The target is an ABM domain-containing protein.

Target sequence: MIDALIDEPVTLINAFTVPVDEAERFLHRWKDNARIMARQPGFLQARMYRSLVDDVELRFINVAEWESGKALDAARANPEFRASALRIVDDPDLHVTPRPVVYQVALEVQPGDLL

Starting binder sequence: SDDDAEDELAYRLFAASLTELLDDYGYRYAVDDERRIIDIFISNEGGPSRDELRDAGRKLQNLIIMYYGTARKRFELFFDDDGDLVLRVTFKRR

Predicted complex (target, then binder):
């Protein structure tokens, strides 16, 4: 995949649609997936963001930093990750839609920067 | 060219991995390598409603997305003439 050709740091932003009444179940399942990702070579950090309001389509956004696209690609192929993803998808009480996109930093600003 | 070779390799690796996954799960599928289309069939035999079939199709699509990402892929869900749900996966050319 294109990710596997990238030797530079990448950010995976995975935006999820999650029904309001499934939010806590989703987070519970996602915690298992996050634990697996945190052990993968090249994982740097991730934050799962939850919307402050219920009326947005993209209720959760996971932002994961990876050392490279190659590392991300290898993590997605990991059997433990794949089993965890299957448990999320196959859960009859979850109707979650992931929308992952891979990014590189295009602009970075610190306090006081002169742009 | 090197770009054309990398593009073809990317498709071949994806198709091989996806069809292995589909074989493991027991899905029927059809591959058109020239158009880079993999059609995955979800049969309505045995009584699933159309809504149950759509749910199963969305779940399979979401699994493929979690395993392989969305880049260079298009997903379509439709019913064929036999009433089976088809998840069509198209791997886009570079």
């Amino acid at each position: 995949m294109i990710d596997a050709l990238i030797d530079e740091p990448v950010t995976l932003i995975n935006a999820f649609t999650v029904p309001v009444d499934e939010a806590e179940r989703f987070l519970h399942r996602w915690k298992d997936n996050a634990r697996i990702m945190a052990r993968q070579p090249g994982f740097l950090q991730a934050r799962m963001y939850r919307s402050l309001v219920d009326d947005v389509e993209l209720r959760f956004i996971n932002v994961a930093e990876w050392e490279s696209g190659k590392a991300l690609d290898a993590a997605r192929a990991n059997p433990e990750f794949r089993a965890s993803a299957l448990r999320i998808v196959d859960d009859p009480d979850l109707h979650v839609t992931p929308r992952p996109v891979v990014y590189q930093v295009a602009l970075e600003v610190q306090p006081g920067d002169l742009l | 060219s090197d770009d054309d070779a990398e593009d073809e390799l990317a498709y071949r690796l994806f198709a091989a991995s996806l069809t292995e996954l589909l074989d493991d799960y027991g899905y029927r599928y059809a591959v058109d390598d020239e158009r880079r289309i993999i059609d995955i069939f979800i049969s309505n035999e045995g009584g699933p409603s159309r809504d149950e079939l759509r749910d199963a199709g969305r779940k399979l699509q979401n699994l493929i997305i979690m395993y392989y990402g969305t880049a260079r892929k298009r997903f379509e869900l439709f019913f064929d003439d036999d009433g089976d749900l088809v998840l069509r996966v198209t791997f886009k050319r570079r």

Every structure and binding effect described here is computed, not measured.

The first step is p.Glu6Val + p.Gly69Gln, and if I had to sum up its predicted effect in a word, it'd be worse. Binder Gln69 hydrogen-bonds to target Asp3 and the Val102 backbone, while Val6 makes no lasting contact. Despite the gains, binder Thr70 loses its packing and hydrogen bond with target Pro100, which may be the greater cost. The starting design remains the parent sequence, the best so far and the basis for the next step.

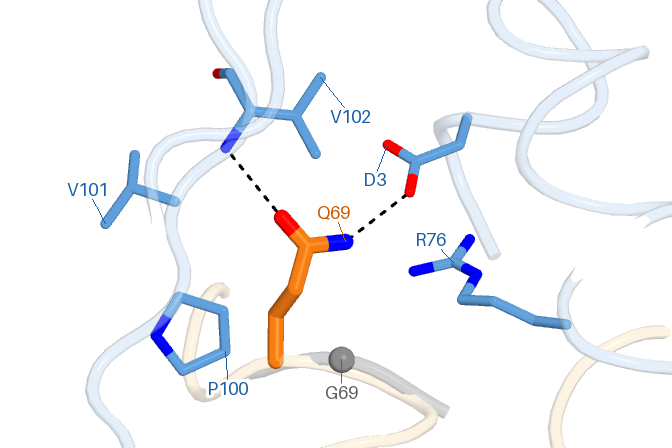
Binder p.Gly69Gln near target Asp3, Pro100 and Val102, with the old side chain gray, the new one orange and target residues blue. Each close-up shows one of several predicted models, with close polar atoms joined by dashes; some don't hold up in repeat predictions, and the text doesn't count them.

The p.Asn44Ser + p.Leu63Phe change badly hurts predicted binding. Binder Leu63 rests against target Leu86 and Val89, whereas Asn44 lies in a loop without steady contact. That makes position 63 the likelier culprit, but the variant cannot be placed reliably enough to check.

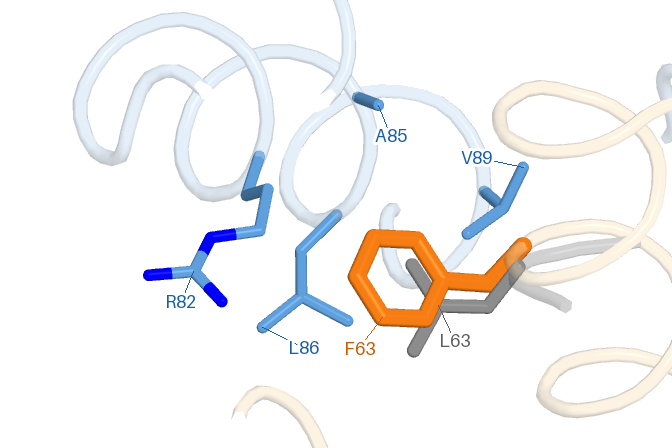
Binder p.Leu63Phe beside target Ala85, Leu86 and Val89.

Introducing p.Lys59Tyr + p.Ala71Val makes modelled binding much weaker. In the parent sequence, Lys59 lies against target Val89 and hydrogen-bonds to the Asp91 backbone, while Ala71 touches target Met1. A rigid tyrosine may be unable to mimic lysine's flexible reach, though no dependable complex emerges.

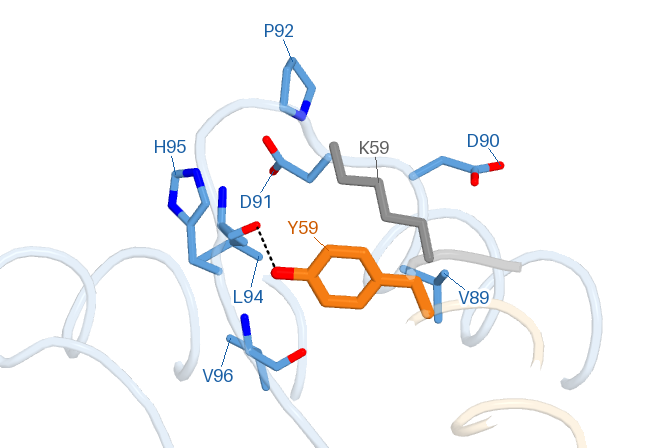
Binder p.Lys59Tyr near target Val89, Asp90 and Asp91.

For p.Leu63Tyr + p.Met66Ile, my short summary of the prediction is far worse. Both mutations alter the nonpolar face of the binder's second helix, where Leu63 meets target Leu86 and Val89, and Met66 meets target Ala85 and Pro98. The new shapes may fit poorly, but the variant's placement is uncertain.

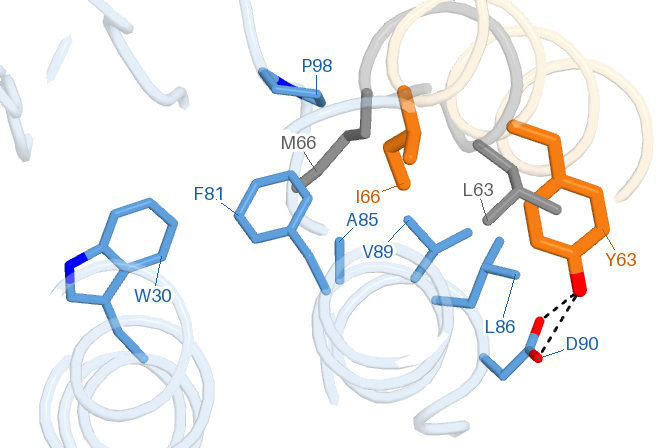
Binder p.Leu63Tyr + p.Met66Ile with target Ala85, Leu86, Val89 and Pro98.

The p.Tyr67Leu + p.Tyr68Phe change helps predicted binding. Binder Leu67 gives up tyrosine's hydrogen bond to the target Arg82 backbone and settles against Phe81 and Arg82. Binder Phe68 now rests on target Met1, and binder Leu63 also reaches target Ala85. Better nonpolar packing plausibly outweighs the lost bond, and both mutations enter the parent sequence.

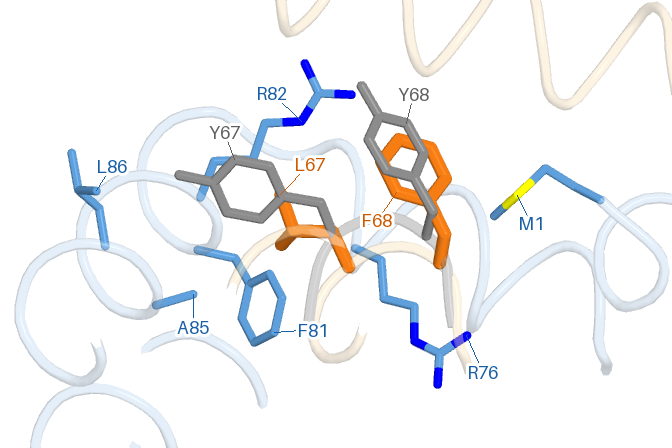
Binder p.Tyr67Leu + p.Tyr68Phe with target Met1, Phe81 and Arg82.

Adding p.Phe14Pro + p.Leu63Lys makes computed binding weaker. Binder Lys63 forms a salt bridge with target Asp90 but lets go of Ala85, and binder Pro14 contacts target Met1. New contacts can carry hidden costs: here a charge sits on a nonpolar patch, and proline may disrupt the first helix.

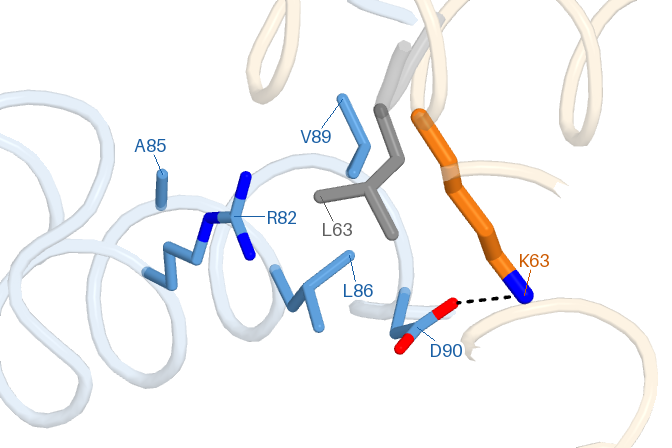
Binder p.Leu63Lys near target Leu86, Val89 and Asp90.

In a word, the prediction for p.Ser17Lys + p.Asp23Glu is neutral. Binder Ser17 only grazes target Arg82, while Lys17 forms a salt bridge with target Asp73. Binder position 23 stays unengaged. Exposed salt bridges often add little because water competes for both partners. Neither mutation is kept.

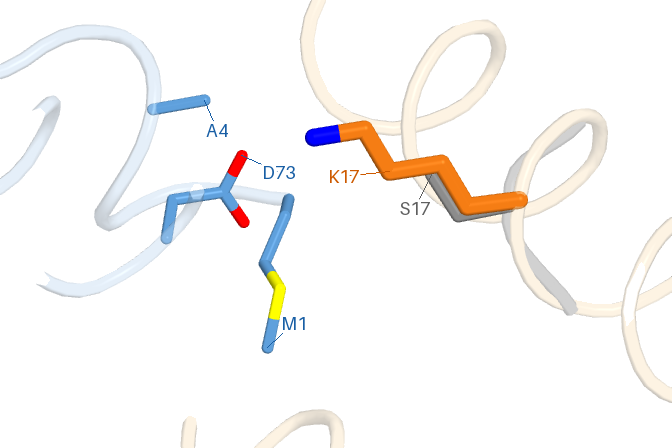
Binder p.Ser17Lys with target Met1, Ala4 and Asp73.

The p.Tyr25Ile + p.Leu63Trp change helps modelled binding. Binder Trp63 spans target Arg82, Ala85, Leu86 and Val89 and hydrogen-bonds to the Arg82 backbone, while binder position 25 loses touch with target Leu86. Since the phenylalanine and tyrosine variants fare badly, tryptophan's particular shape and ring NH may matter more than aromatic character. The smaller Ile25 could also make room for it. Both join the parent sequence.

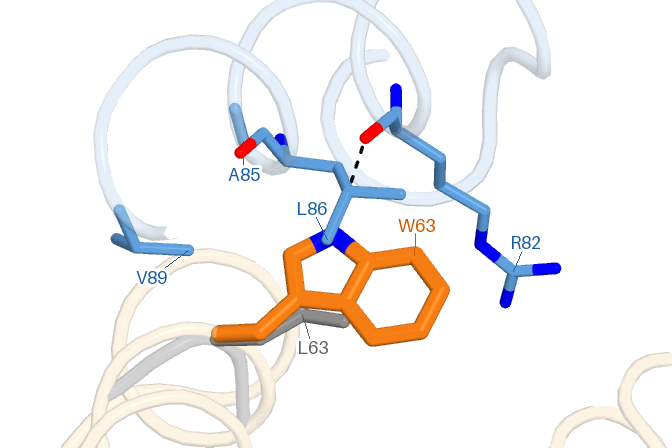
Binder p.Leu63Trp with target Arg82, Ala85, Leu86 and Val89.

With p.Leu21Gln + p.Lys73Tyr, predicted binding becomes much weaker. Binder Leu21 only brushes target Arg82, but Gln21 hydrogen-bonds to it, and binder Trp63 stops packing there. The new partner may be drawing the arginine away. Binder position 73, on a strand, has no steady contact either way.

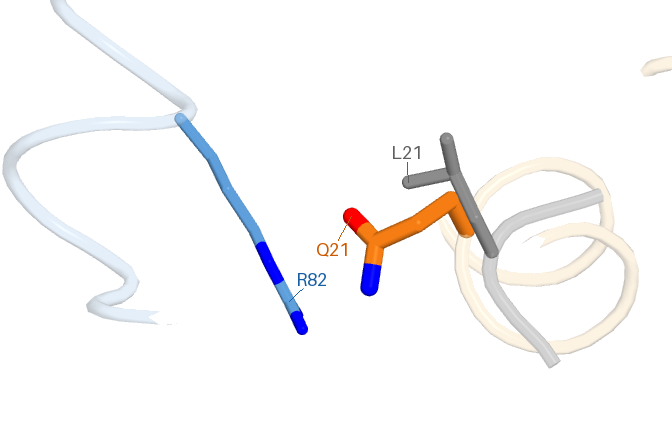
Binder p.Leu21Gln beside target Arg82.

I'd sum up the computed result of p.Leu21Trp + p.Phe91Trp as far worse. Binder Trp21 skims target Arg82 just as leucine does, and binder position 91 stays off the interface. The contacts don't explain this loss.

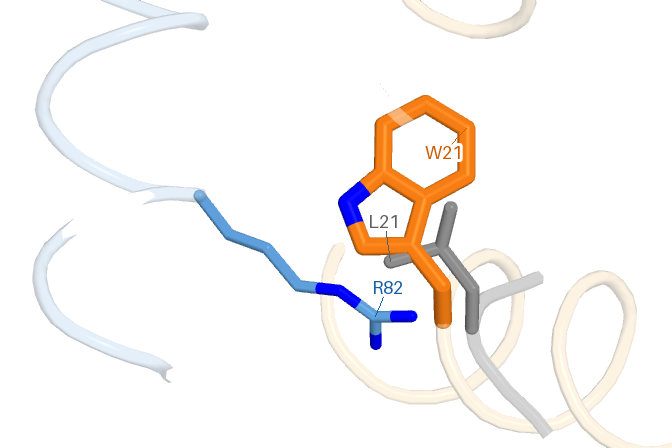
Binder p.Leu21Trp beside target Arg82.

The p.Ala10Glu + p.Trp63Val change sharply hurts predicted binding. Binder Val63 still reaches target Leu86 and Val89 but loses Arg82 and Ala85, probably because it is too short. Binder Glu10 meets target Leu5 as binder Leu9 leaves it, and binder Thr70 loses its bond to target Pro100.

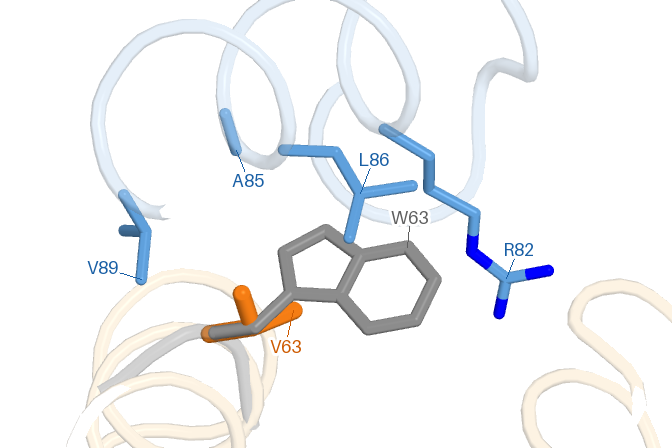
Binder p.Trp63Val with target Arg82, Ala85, Leu86 and Val89.

Combining p.Ala10Gly + p.Leu67Glu makes expected binding much weaker. No trustworthy arrangement results, so we reason from the parent sequence, where Leu67 lies against target Phe81 and Arg82. Burying a carboxylate there would probably be costly even beside an arginine, and glycine may loosen the binder's first helix.

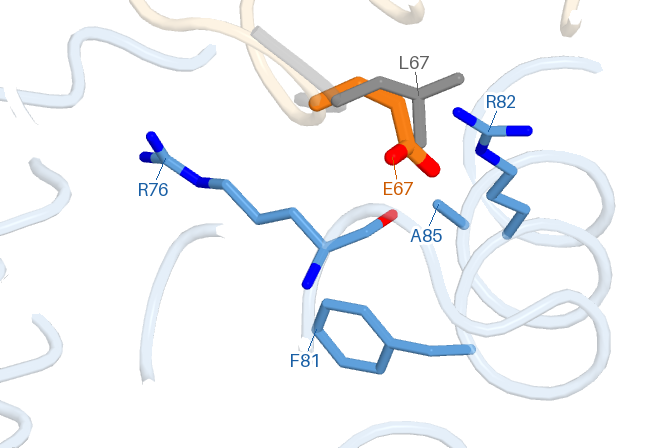
Binder p.Leu67Glu near target Phe81 and Arg82.

Put briefly, p.Leu9Met + p.Leu21Glu is predicted to be far worse. Binder Met9 loses leucine's contact with target Leu5. Binder Glu21 forms a salt bridge with target Arg82, while binder Trp63 loses both its packing and its hydrogen bond there. This echoes Gln21, although competition for the arginine would not explain the Trp21 variant.

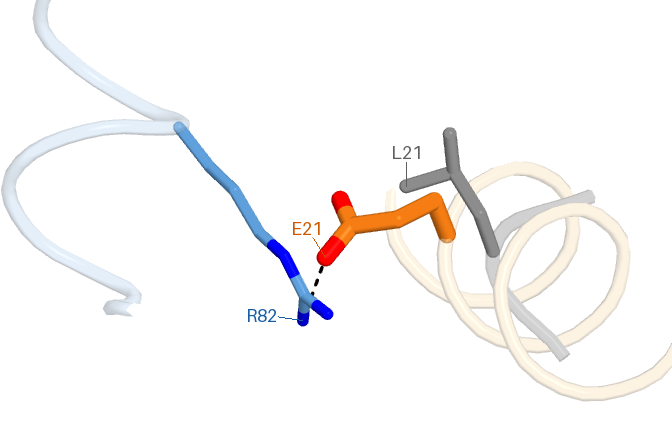
Binder p.Leu21Glu beside target Arg82.

The p.Leu9Ile + p.Met66Gln change greatly hurts computed binding. In the current parent sequence, Met66 nestles among target Trp30, Ala85 and Pro98. Glutamine keeps Pro98 and hydrogen-bonds to target Asn14, apparently a poor trade for the lost nonpolar packing. Binder Ile9 also loses target Leu5, so the blame may be shared.

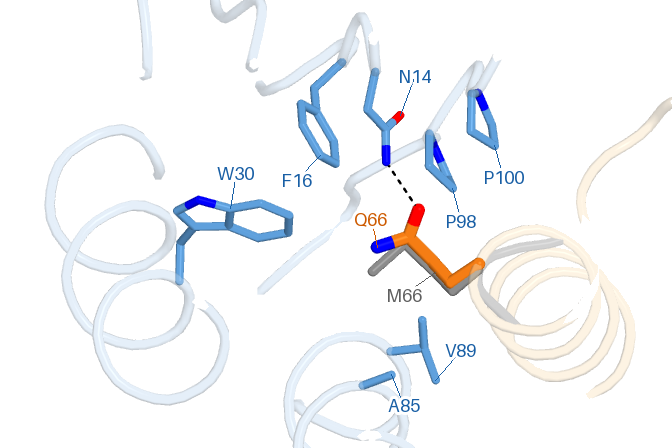
Binder p.Met66Gln among target Asn14, Trp30, Ala85 and Pro98.

Introducing p.Lys59Arg + p.Thr70Leu makes predicted binding stronger. Binder Lys59 has only glancing contacts by this point, whereas Arg59 hydrogen-bonds to the backbone of target Val89, Asp91 and Leu94. Its broad guanidinium group suits such a cluster of carbonyls. Binder Leu70 lies against target Arg99 and Pro100, bonding to the latter backbone to backbone, which needs no threonine hydroxyl. Either mutation could drive the gain, and both enter the parent sequence.

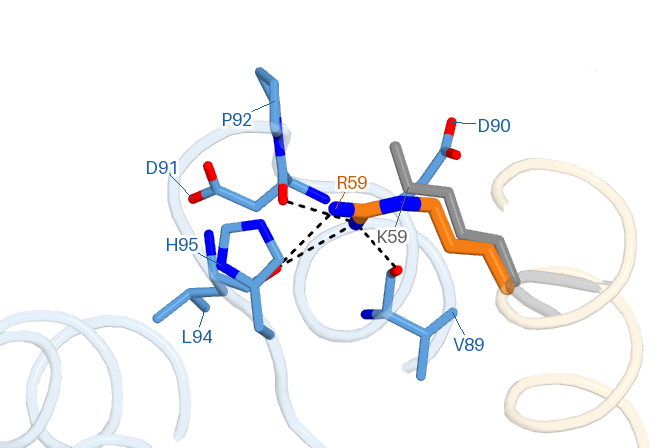
Binder p.Lys59Arg with target Val89, Asp91 and Leu94.

My one word for the modelled effect of p.Glu6Val + p.Arg58Pro is worse. Both original residues make only marginal contact, but binder Arg59 now loses its bond to target Leu94. Proline lacks the backbone NH that a helix relies on and may shift its neighbor. Val6 also appears in an earlier unfavorable pair, so it remains a suspect.

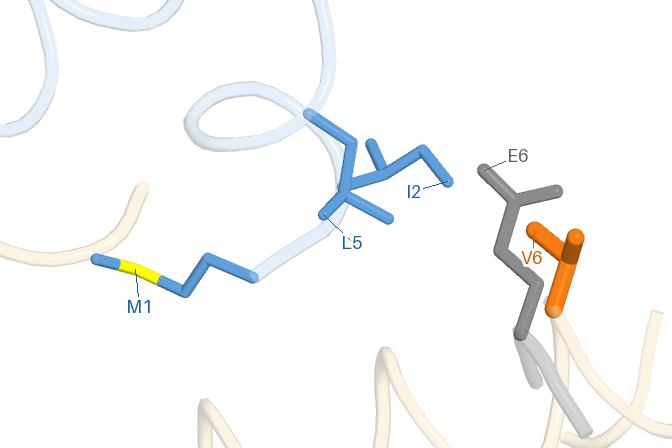
Binder p.Glu6Val near target Met1, Ile2 and Leu5.

The p.Leu13Ala + p.Asn62Asp change severely hurts predicted binding. Binder Leu13 hardly reaches target Ile2, but binder Asn62 sits between target Val89 and Pro98 and hydrogen-bonds to the Val96 backbone. Aspartate adds a charge and cannot donate that bond. This is a plausible cause, though the variant yields no reliable complex.

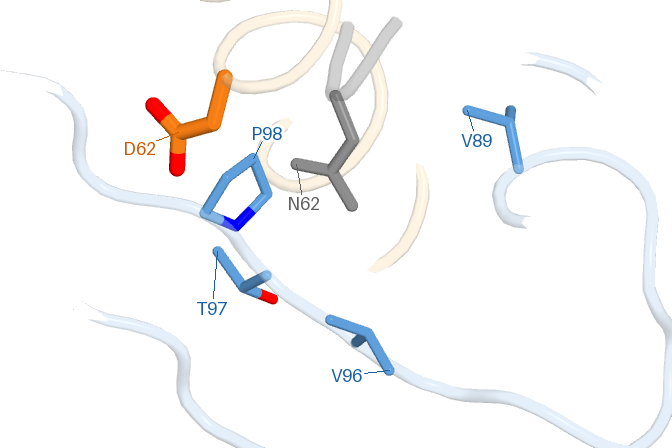
Binder p.Asn62Asp with target Val89, Val96 and Pro98.

With p.Met66Arg + p.Leu70Met, modelled binding is much weaker. The binder no longer finds a convincing position. Arginine would bring charge into the nonpolar site formed by target Trp30, Ala85 and Pro98, and binder Met70 may not reproduce leucine's fit against target Arg99 and Pro100.

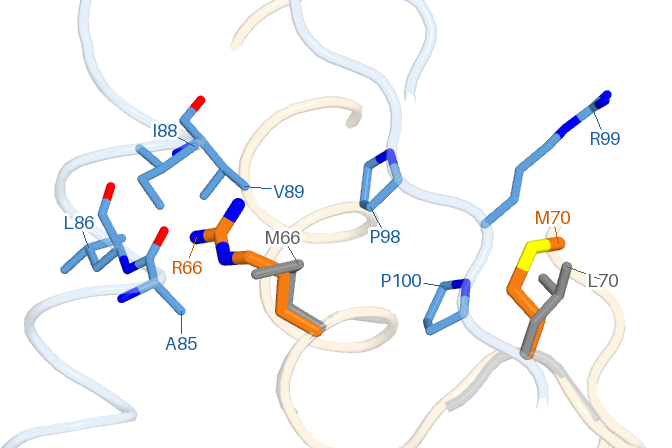
Binder p.Met66Arg + p.Leu70Met laid onto the parent sequence's pose, near target Ala85, Pro98, Arg99 and Pro100.

Summed up in a word, the prediction for p.Leu13Phe + p.Arg72Lys is worse. Binder position 13 remains peripheral, while binder Lys72 comes close to the like-charged target Arg99. Repulsion may explain why binder Leu70 loses its packing on Arg99 and its backbone bond to target Pro100. The parent sequence stays unchanged.

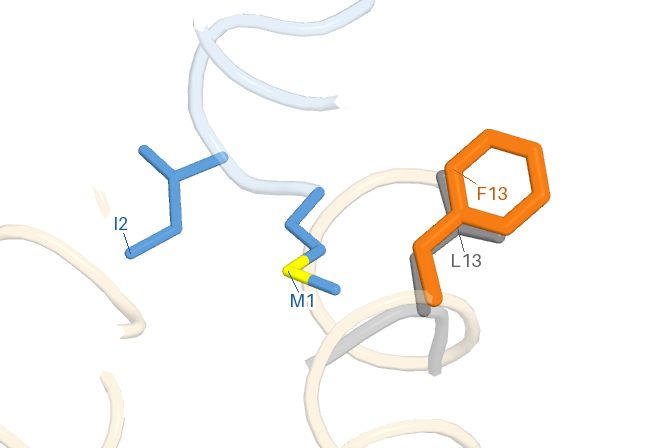
Binder p.Leu13Phe near target Met1 and Ile2.

The best design in the series carries p.Tyr25Ile + p.Lys59Arg + p.Leu63Trp + p.Tyr67Leu + p.Tyr68Phe + p.Thr70Leu. Its interface is confidently modelled, and it is predicted to bind far better than the starting design.

Final binder sequence: SDDDAEDELAYRLFAASLTELLDDIGYRYAVDDERRIIDIFISNEGGPSRDELRDAGRRLQNWIIMLFGLARKRFELFFDDDGDLVLRVTFKRR

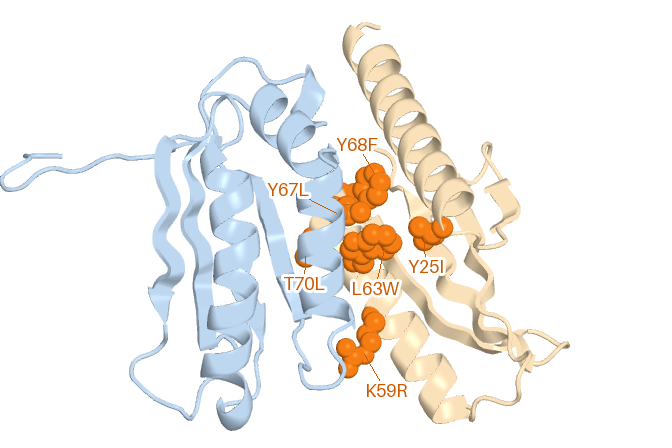
The whole final complex, with the target pale blue, the binder pale orange and side chains that differ from the start as orange spheres.

For this target, the predictions favor an interface carried by the binder's second helix and the following loop. Its center is nonpolar: Trp63 lies along the target helix from Arg82 to Val89, Met66 sits among target Trp30, Ala85 and Pro98, and Leu67 meets target Phe81. Binder Ile65 and Leu70 cover the target strand around Pro100. The favored polar contacts go to the target's backbone, from side-chain donors at binder Arg59, Asn62 and Trp63 and from the main chain of Leu70. At the edge, binder Leu9 and Ala10 offer nonpolar surfaces to target Leu5 and Ile2.

Because the mutations come in pairs, lessons about single positions are inferences. With that caution, the predictions argue against charge at binder positions 62, 63, 66 and 67, a small side chain at 63, replacing Leu21, and proline in either helix. They also disfavor gaining a salt bridge or hydrogen bond at the expense of the central packing.